The target is a Halobacterial output domain-containing protein from unclassified Halobacteriales, possibly just one domain of it: MAKGRSVGTTVVEEIAAREGVKPVELDVVLHDVIDADALETLTDATDSREESTPLEVTFPYHGYTVTVDETGAVTVEES

Our starting binder is a nanobody, numbered sequentially along its chain: QVQLVESGGGLVQTGGSLRLSCAASGRTASLYQTGWFRQAPGKEREFVSSITLRQGIEFYANSVKGRFTISRDNAKNTVYLQMNSLKAEDTAVYYCAAAEESSSNVDYSSRYDYWGQGTQVTVSS

Predicted starting complex, target first:
């Protein structure tokens, strides 16, 4: 059961915590580093209840490497 | 308009590694995304991995995550697939594919405009 928190929100909050700032204080917004189709792929991977192709997505954000797996779990590593 | 040439395939033992290359030529500035599909005998072609050339967003099929890494070198118009911890199930012809437009269905082969001729990867026990 989902908690109503999006993958995008989770990513931004994780990065902000590592930077020691509030999410609104990040100077690079998520949408500036991934396009709409990539964002849709990211959200579809977390909302899919059907036999769709499970995908893992990895992208750079704020000097980190962000990975989102097919369940919506977010992993953040320094690049 | 765009030609793709794969290289780096071969025979390797289980647990081994290979690095595939996909060199693009022609009107390569039009490309948005380049990736890899594979096809084993008697099976349908399946998505492996792709990367957006400008943004560097990487997509992986669940069957290869943690083992394969895609990367690009835009100066050389080349995309690489580093394949580690190879298994017998990875045996297939690997095809490079490229698309001029983005798509949320990155794993659909119909979304890719250009295709290479394929390179054989064989993983023996």
């Amino acid at each position: 059961m989902a908690k109503g928190r999006s993958v995008g929100t989770t990513v931004v909050e994780e990065i902000a915590a590592r930077e020691g700032v509030k999410p609104v204080e990040l100077d690079v917004v998520l949408h500036d580093v991934i396009d709409a189709d990539a964002l849709e792929t990211l959200t579809d991977a977390t909302d899919s209840r059907e036999e769709s192709t499970p995908l893992e997505v990895t992208f750079p954000y704020h000097g980190y490497t962000v990975t989102v797996d097919e369940t919506g779990a977010v992993t953040v590593e320094e690049s | 308009q765009v030609q793709l040439v794969e290289s780096g395939g071969g025979l390797v033992q289980t647990g081994g590694s290979l690095r595939l290359s996909c060199a693009a030529s022609g009107r390569t500035a039009s490309l948005y995304q380049t990736g890899w599909f594979r096809q084993a005998p008697g099976k349908e072609r399946e998505f492996v991995s792709s990367i957006t050339l400008r943004q560097g967003i990487e997509f992986y099929a669940n069957s290869v995550k943690g083992r394969f890494t895609i990367s690009r070198d835009n100066a050389k118009n080349t995309v690489y697939l580093q394949m580690n911890s190879l298994k017998a199930e990875d045996t297939a012809v690997y095809y490079c594919a490229a698309a001029e437009e983005s798509s949320s269905n990155v794993d659909y082969s119909s979304r890719y405009d250009y295709w290479g001729q394929g390179t054989q990867v064989t993983v023996s026990s």

The site is acidic. On the target, a helical stretch presents Asp37, Ala38, Glu40 and Thr41, a strand runs from Glu56 to Pro60, and loops add Ile34, Asp35, Thr53 and Leu55. The binder's CDR2 and neighbouring framework pair with the strand, while CDR3 reaches the helix. Every structure and binding change here is a computer prediction, not an observation.

We compare each variant with the baseline, the best design so far. Residues are the binder's unless I assign them to the target.

We begin with Glu58→Asp + Ser102→Ile + Asp107→Glu, which on this prediction would make binding much weaker. Ile cannot keep Ser102's hydrogen bond to target Asp37, and the longer Glu may not suit Asp107's bond to target Thr53. The variant cannot be placed reliably, so these are guesses.

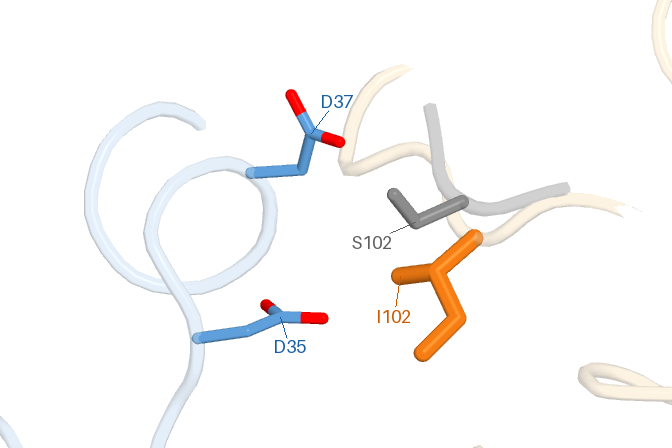
Ser102→Ile near target Asp35 and Asp37, laid onto the earlier pose, with the old side chain gray, the new one orange and target residues blue. The close-ups each come from a single predicted structure, whose polar contacts are dashed; a bond that most other predictions lack is treated as absent in the text.

For Glu58→Gln + Phe59→Leu + Ser102→Gly, the computed result is a large loss against the baseline. No dependable complex emerges. Phe59 lies against target Ala38, Thr41 and Val57, which Leu may cover less well, and Gly has no hydroxyl for target Asp37.

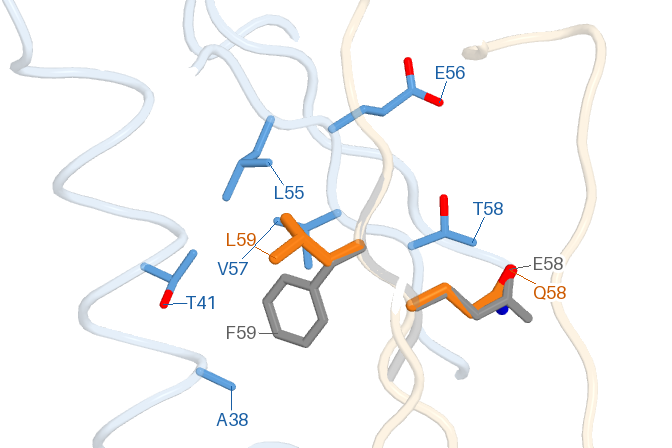
Phe59→Leu and Glu58→Gln, laid onto the earlier pose, near target Ala38, Thr41, Val57 and Thr58.

Carrying Gly56→Phe + Phe59→Ser + Ser104→Arg, the binder is predicted to be far weaker. Its position is uncertain. Arg could suit nearby target Glu40, but Ser strips away the ring at 59, and Phe may crowd the spot where Gly56 skims the target strand.

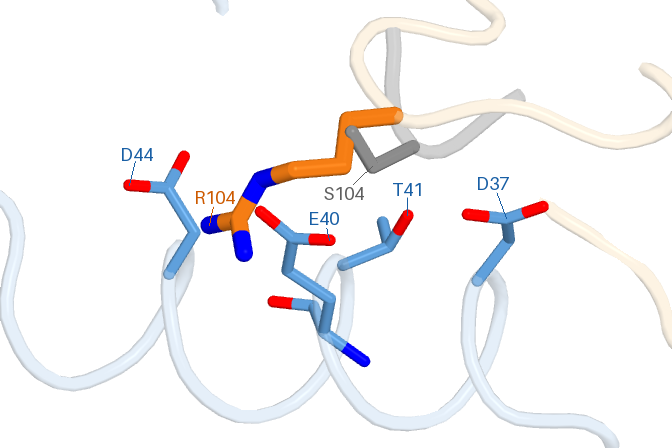
Ser104→Arg, laid onto the earlier pose, near target Asp37, Glu40 and Thr41.

Ile57→Val + Ser104→Lys + Val106→Pro would, on this prediction, strengthen binding. Val keeps Ile's contacts with target Ile34 and Phe59. Lys preserves the backbone hydrogen bond to target Thr41 and adds a salt bridge to target Glu40. Pro settles against target Thr41 and Leu55, which Val106 only grazed. Charge pairing and a closer fit may both help, and this becomes our baseline.

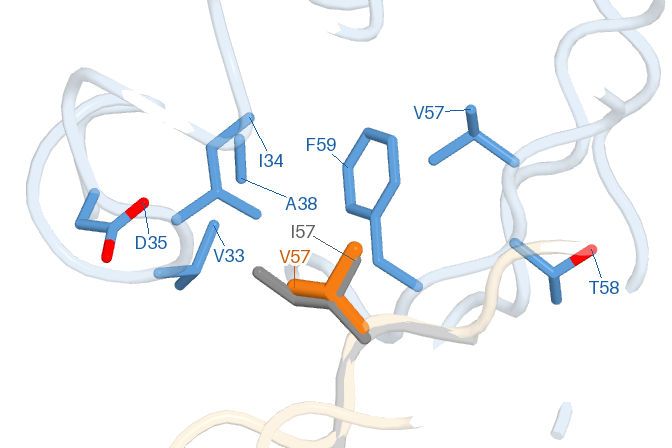
Ile57→Val beside target Ile34 and Phe59.

With Tyr32→Phe + Ser103→Gly + Tyr108→Phe, the modelled result is a large loss. The serine and Tyr108 had only slight contacts, but Tyr32 hydrogen-bonded to target Asp35. Its missing hydroxyl is one suspect, as is a floppier CDR3, though we have no trustworthy structure to check.

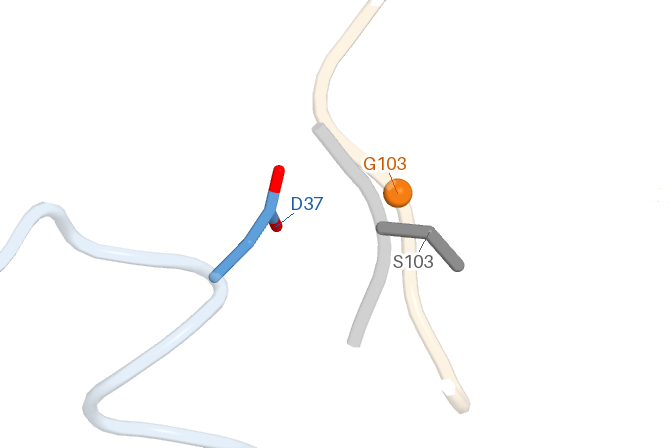
Ser103→Gly, laid onto the earlier pose, near target Asp37.

Carrying Glu58→Ile + Phe59→Asp + Ser103→Arg, the binder is expected to be much weaker. Again its placement is unresolved. Asp would put a negative charge into Phe59's largely nonpolar niche on an acidic target, plausibly a heavy cost.

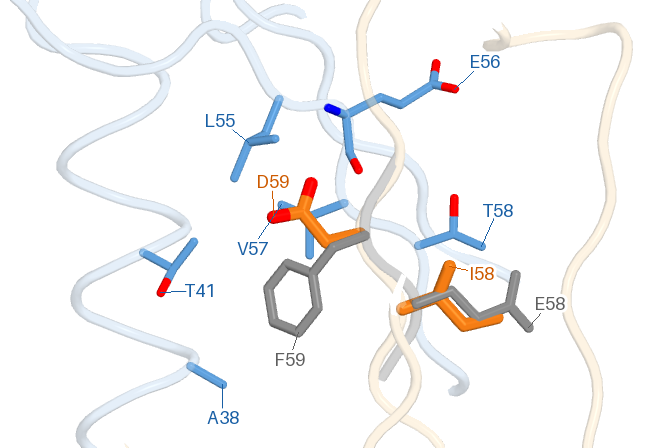
Phe59→Asp and Glu58→Ile, laid onto the earlier pose, near target Ala38, Thr41, Val57 and Thr58.

On this prediction, Tyr32→Phe + Phe59→Leu + Ser102→His would weaken binding sharply. The model finds no convincing arrangement. The hydroxyls that bonded to target Asp35 and Asp37 vanish along with the ring at 59, so we cannot apportion the damage.

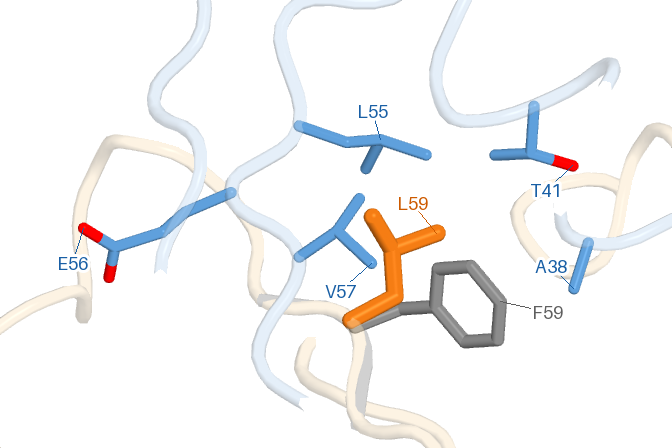
Phe59→Leu, laid onto the earlier pose, near target Ala38, Thr41 and Val57.

For Thr34→Ile + Thr52→Ile + Glu58→Ile, the computed result is a gain. Position 34 stays off the target, and Ile52 now brushes target Ala38. Ile58 loses Glu's packing against target Thr58 but keeps the backbone pairing. Elsewhere, Gln55 gains a hydrogen bond to target Asp35, while Asp107 loses one to target Thr53.

These contacts explain little. Shedding a negative charge or firming up the binder may help, although Ile58 evidently could not rescue the earlier variant containing Asp59. We carry all three swaps forward.

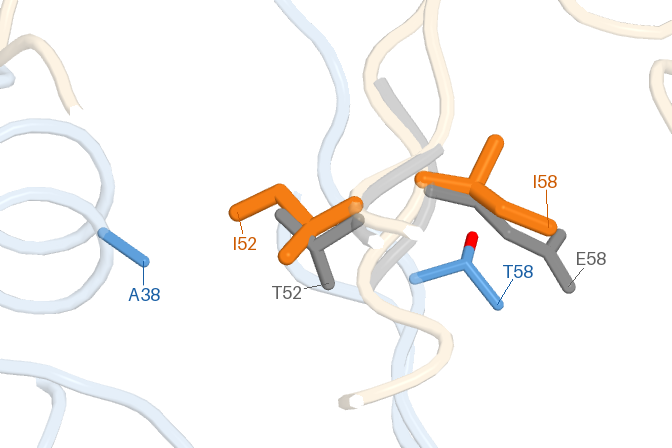
Glu58→Ile and Thr52→Ile near target Thr58 and Ala38.

Carrying Ser102→His + Lys104→Asn + Tyr108→Glu, the binder is predicted to be far weaker. His still meets target Asp37 but without the hydrogen bond. Asn gives up both the salt bridge to target Glu40 and the backbone bond to target Thr41, and Glu108 makes no lasting contact. CDR3 seems to lose much of its hold on the helix.

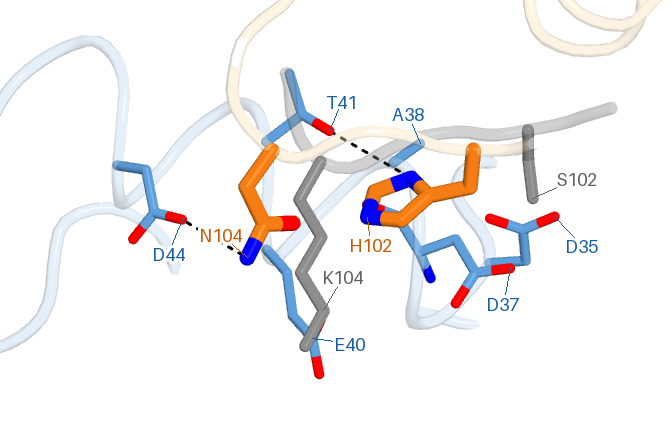
Lys104→Asn and Ser102→His near target Asp37, Glu40 and Thr41.

Ile52→Tyr + Ser103→Asp + Pro106→Ala would, by prediction, make binding much weaker. Tyr sits more firmly against target Ala38, but Ala106 lets go of target Thr41. In this baseline, Ser103's backbone bonds to target Asp37; Asp loses that bond and brings like charges together, which may add to the cost.

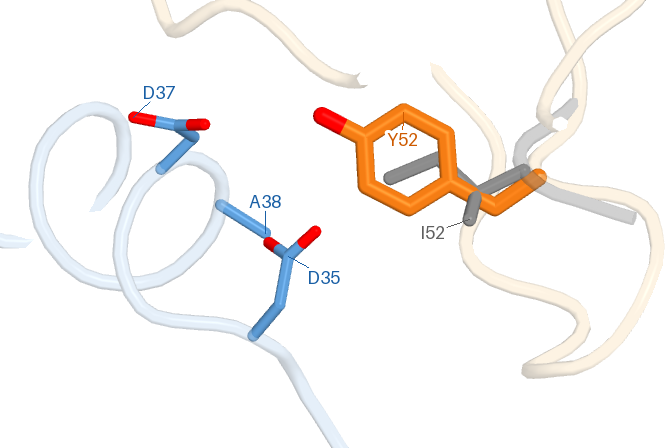
Ile52→Tyr near target Asp35, Asp37 and Ala38.

With Gln55→His + Ile58→Trp + Tyr108→Pro, the modelled result is a large loss. Gln55 bonded to target Asp35, and Ile58 paired with the target strand. Bulky rings might disturb either, and Pro might distort CDR3, but the complex is too uncertain to tell.

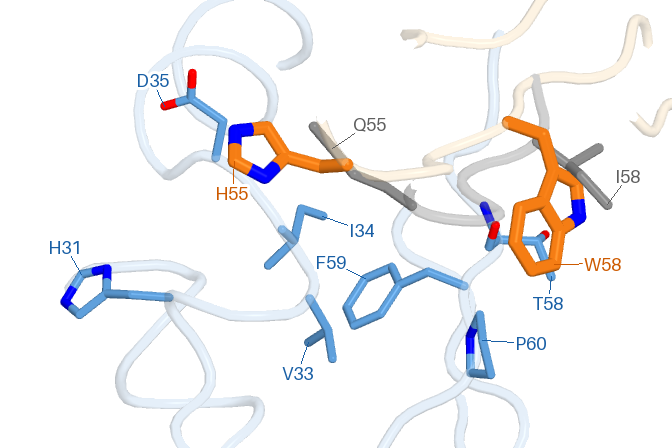
Gln55→His and Ile58→Trp near target Ile34, Asp35 and Thr58.

Carrying Val57→Phe + Phe59→Leu + Ser102→Tyr, the binder is expected to be far weaker. No reliable fit appears. Rings may be too large where Val57 met target Ile34 and Phe59 and where Ser102 met target Asp37, while position 59 loses its own ring.

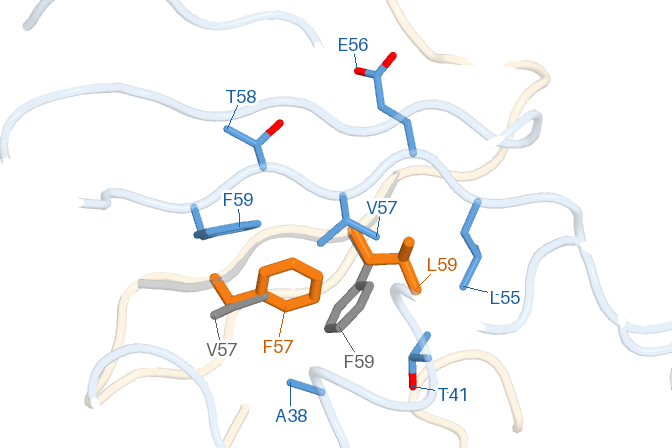
Val57→Phe and Phe59→Leu, laid onto the earlier pose, near target Thr41, Val57 and Phe59.

On this prediction, Gly56→Tyr + Phe59→Tyr + Ser103→Lys would weaken binding. Tyr56 gains contact with target Pro60, and Tyr59 still rests on target Thr41 and Val57. But the backbone bonds from 103 to target Asp37 and from Lys104 to target Thr41 disappear, with Asn105 taking over the latter. A shifted CDR3 may outweigh the added packing.

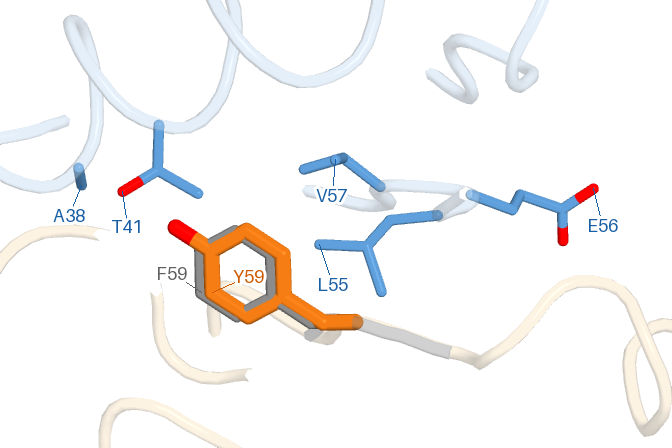
Phe59→Tyr near target Ala38, Thr41 and Val57.

For Ser102→Ala + Ser103→Thr + Asp107→Asn, the computed result is a loss. Both serines' hydrogen bonds to target Asp37 go, although Ala stays in contact. Asn107 leans on target Leu55 instead of bonding to the backbone of target Thr53. Similar size, it appears, does not replace polar contacts.

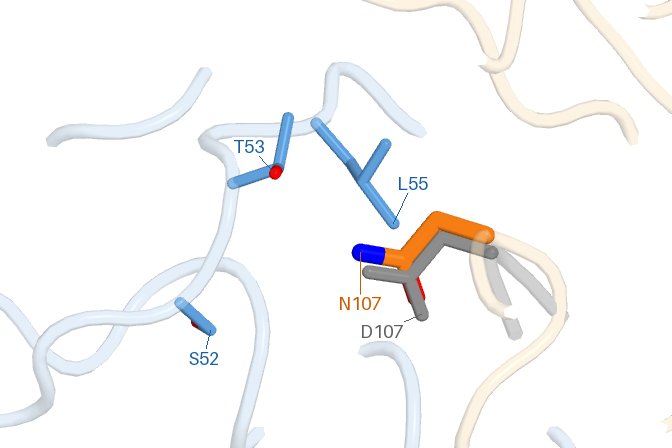
Asp107→Asn near target Ser52, Thr53 and Leu55.

Carrying Phe59→Leu + Ser103→Asn + Lys104→Arg, the binder is predicted to be much weaker. Leu still reaches target Thr41 and Val57, and Arg keeps the salt bridge to target Glu40. What goes is the backbone bonding from 103 and 104 to the helix, suggesting that the right charge is not enough.

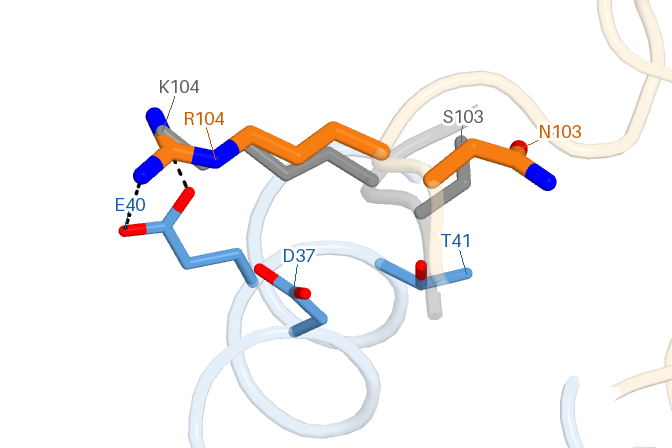
Lys104→Arg and Ser103→Asn near target Asp37, Glu40 and Thr41.

Gln55→Gly + Asn105→Tyr + Ser109→Gln would, on this prediction, make binding stronger. Gly gives up Gln's hydrogen bonds to target Asp35, Tyr105 only grazes target Thr41, as Asn did, and position 109 stays clear. Asp107 gains a hydrogen bond to target Thr53, while Asn62 loses its backbone pairing with target Pro54. The contacts do not account for the gain, though Gly might ease the CDR2 turn. This is our new baseline.

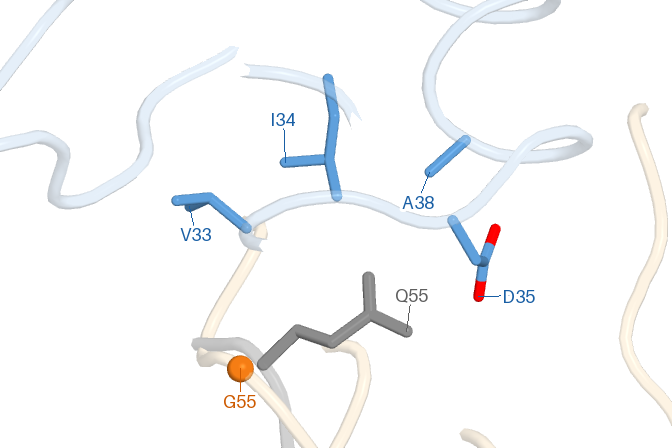
Gln55→Gly near target Val33, Ile34 and Asp35.

With Tyr32→Leu + Ile58→Tyr + Ser103→Pro, the modelled result is a large loss. Tyr58 keeps the strand pairing and adds packing against target Thr58. However, Leu32 leaves target Asp35, Pro103 has no backbone NH to offer target Asp37, and Lys104 loses its bond to target Thr41. Gains along the strand apparently cannot compensate.

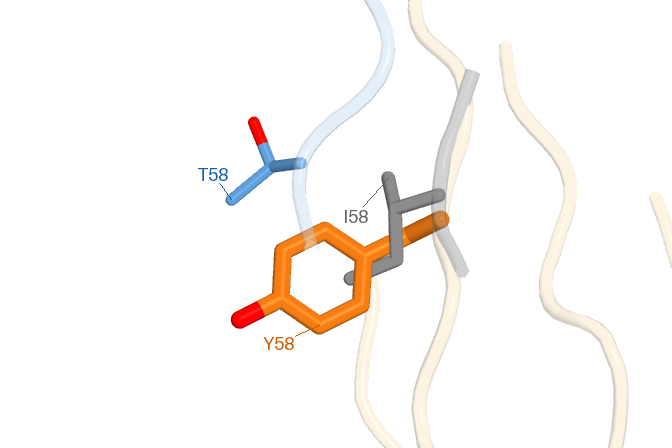
Ile58→Tyr beside target Thr58.

Carrying Tyr32→Phe + Lys104→Arg + Asp107→Gln, the binder is expected to be far weaker. Phe loses the hydrogen bond to target Asp35, and Gln touches target Thr53 without bonding. Arg again keeps the salt bridge while the backbone bonds from 103 and 104 go. A new bond from Tyr105 to target Asp44 seems too little in return.

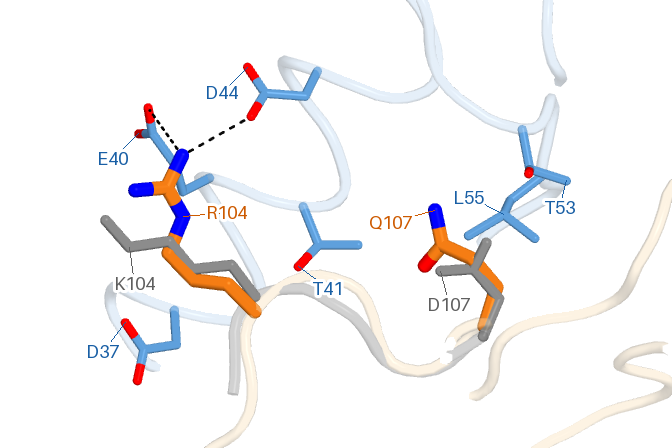
Lys104→Arg and Asp107→Gln near target Glu40, Thr41, Asp44 and Thr53.

On this prediction, Gly56→Gln + Val57→Thr + Ser102→Asn would make binding much weaker. Gln56 adds no firm contact, and polar Thr loosens Val's fit against target Ile34 and Phe59. Asn still bonds to target Asp37, but Ser103's bond there and Pro106's contact with target Thr41 are lost. Both loops may be seated less well.

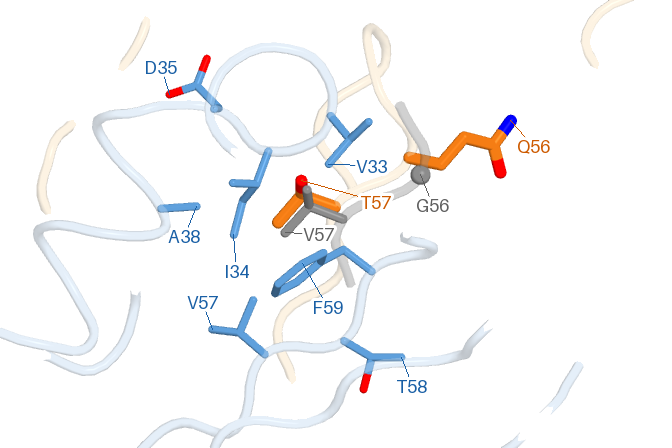
Val57→Thr and Gly56→Gln near target Ile34, Thr58 and Phe59.

The best design overall therefore combines Ile57→Val + Ser104→Lys + Val106→Pro, Thr34→Ile + Thr52→Ile + Glu58→Ile, and Gln55→Gly + Asn105→Tyr + Ser109→Gln. It is predicted to bind far better than the start, with a confidently modelled interface: QVQLVESGGGLVQTGGSLRLSCAASGRTASLYQIGWFRQAPGKEREFVSSIILRGGVIFYANSVKGRFTISRDNAKNTVYLQMNSLKAEDTAVYYCAAAEESSKYPDYQSRYDYWGQGTQVTVSS

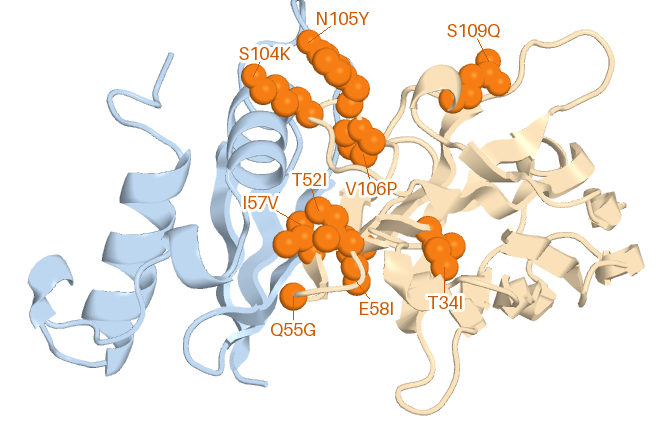
The final complex, with the target pale blue, the binder pale orange and side chains that differ from the start as orange spheres.

So what does this target want? Swaps always came in groups, so each preference is an inference. Along the target strand, the predictions favor backbone pairing through Ile58 and Tyr60, with nonpolar side chains alongside: compact Val57 against target Ile34 and Phe59, aromatic Phe59 over target Ala38, Thr41, Leu55 and Val57, and Phe47 on target Leu55.

For the target's acids, they favor hydrogen-bond donors and well-placed positive charge: Tyr32 for target Asp35, small Ser102 and Ser103 for target Asp37, Lys104 for target Glu40, and Lys65 for target Glu70. Pro106 against target Thr41 and Asp107 bonded to target Thr53 complete CDR3's hold.

They disfavor variants that remove Tyr32's hydroxyl, replace Phe59 or either of those serines, enlarge Gly56, or put Arg at 104. Above all, they suggest avoiding extra bulk or charge that comes at the cost of CDR3's hydrogen bonds to the helix.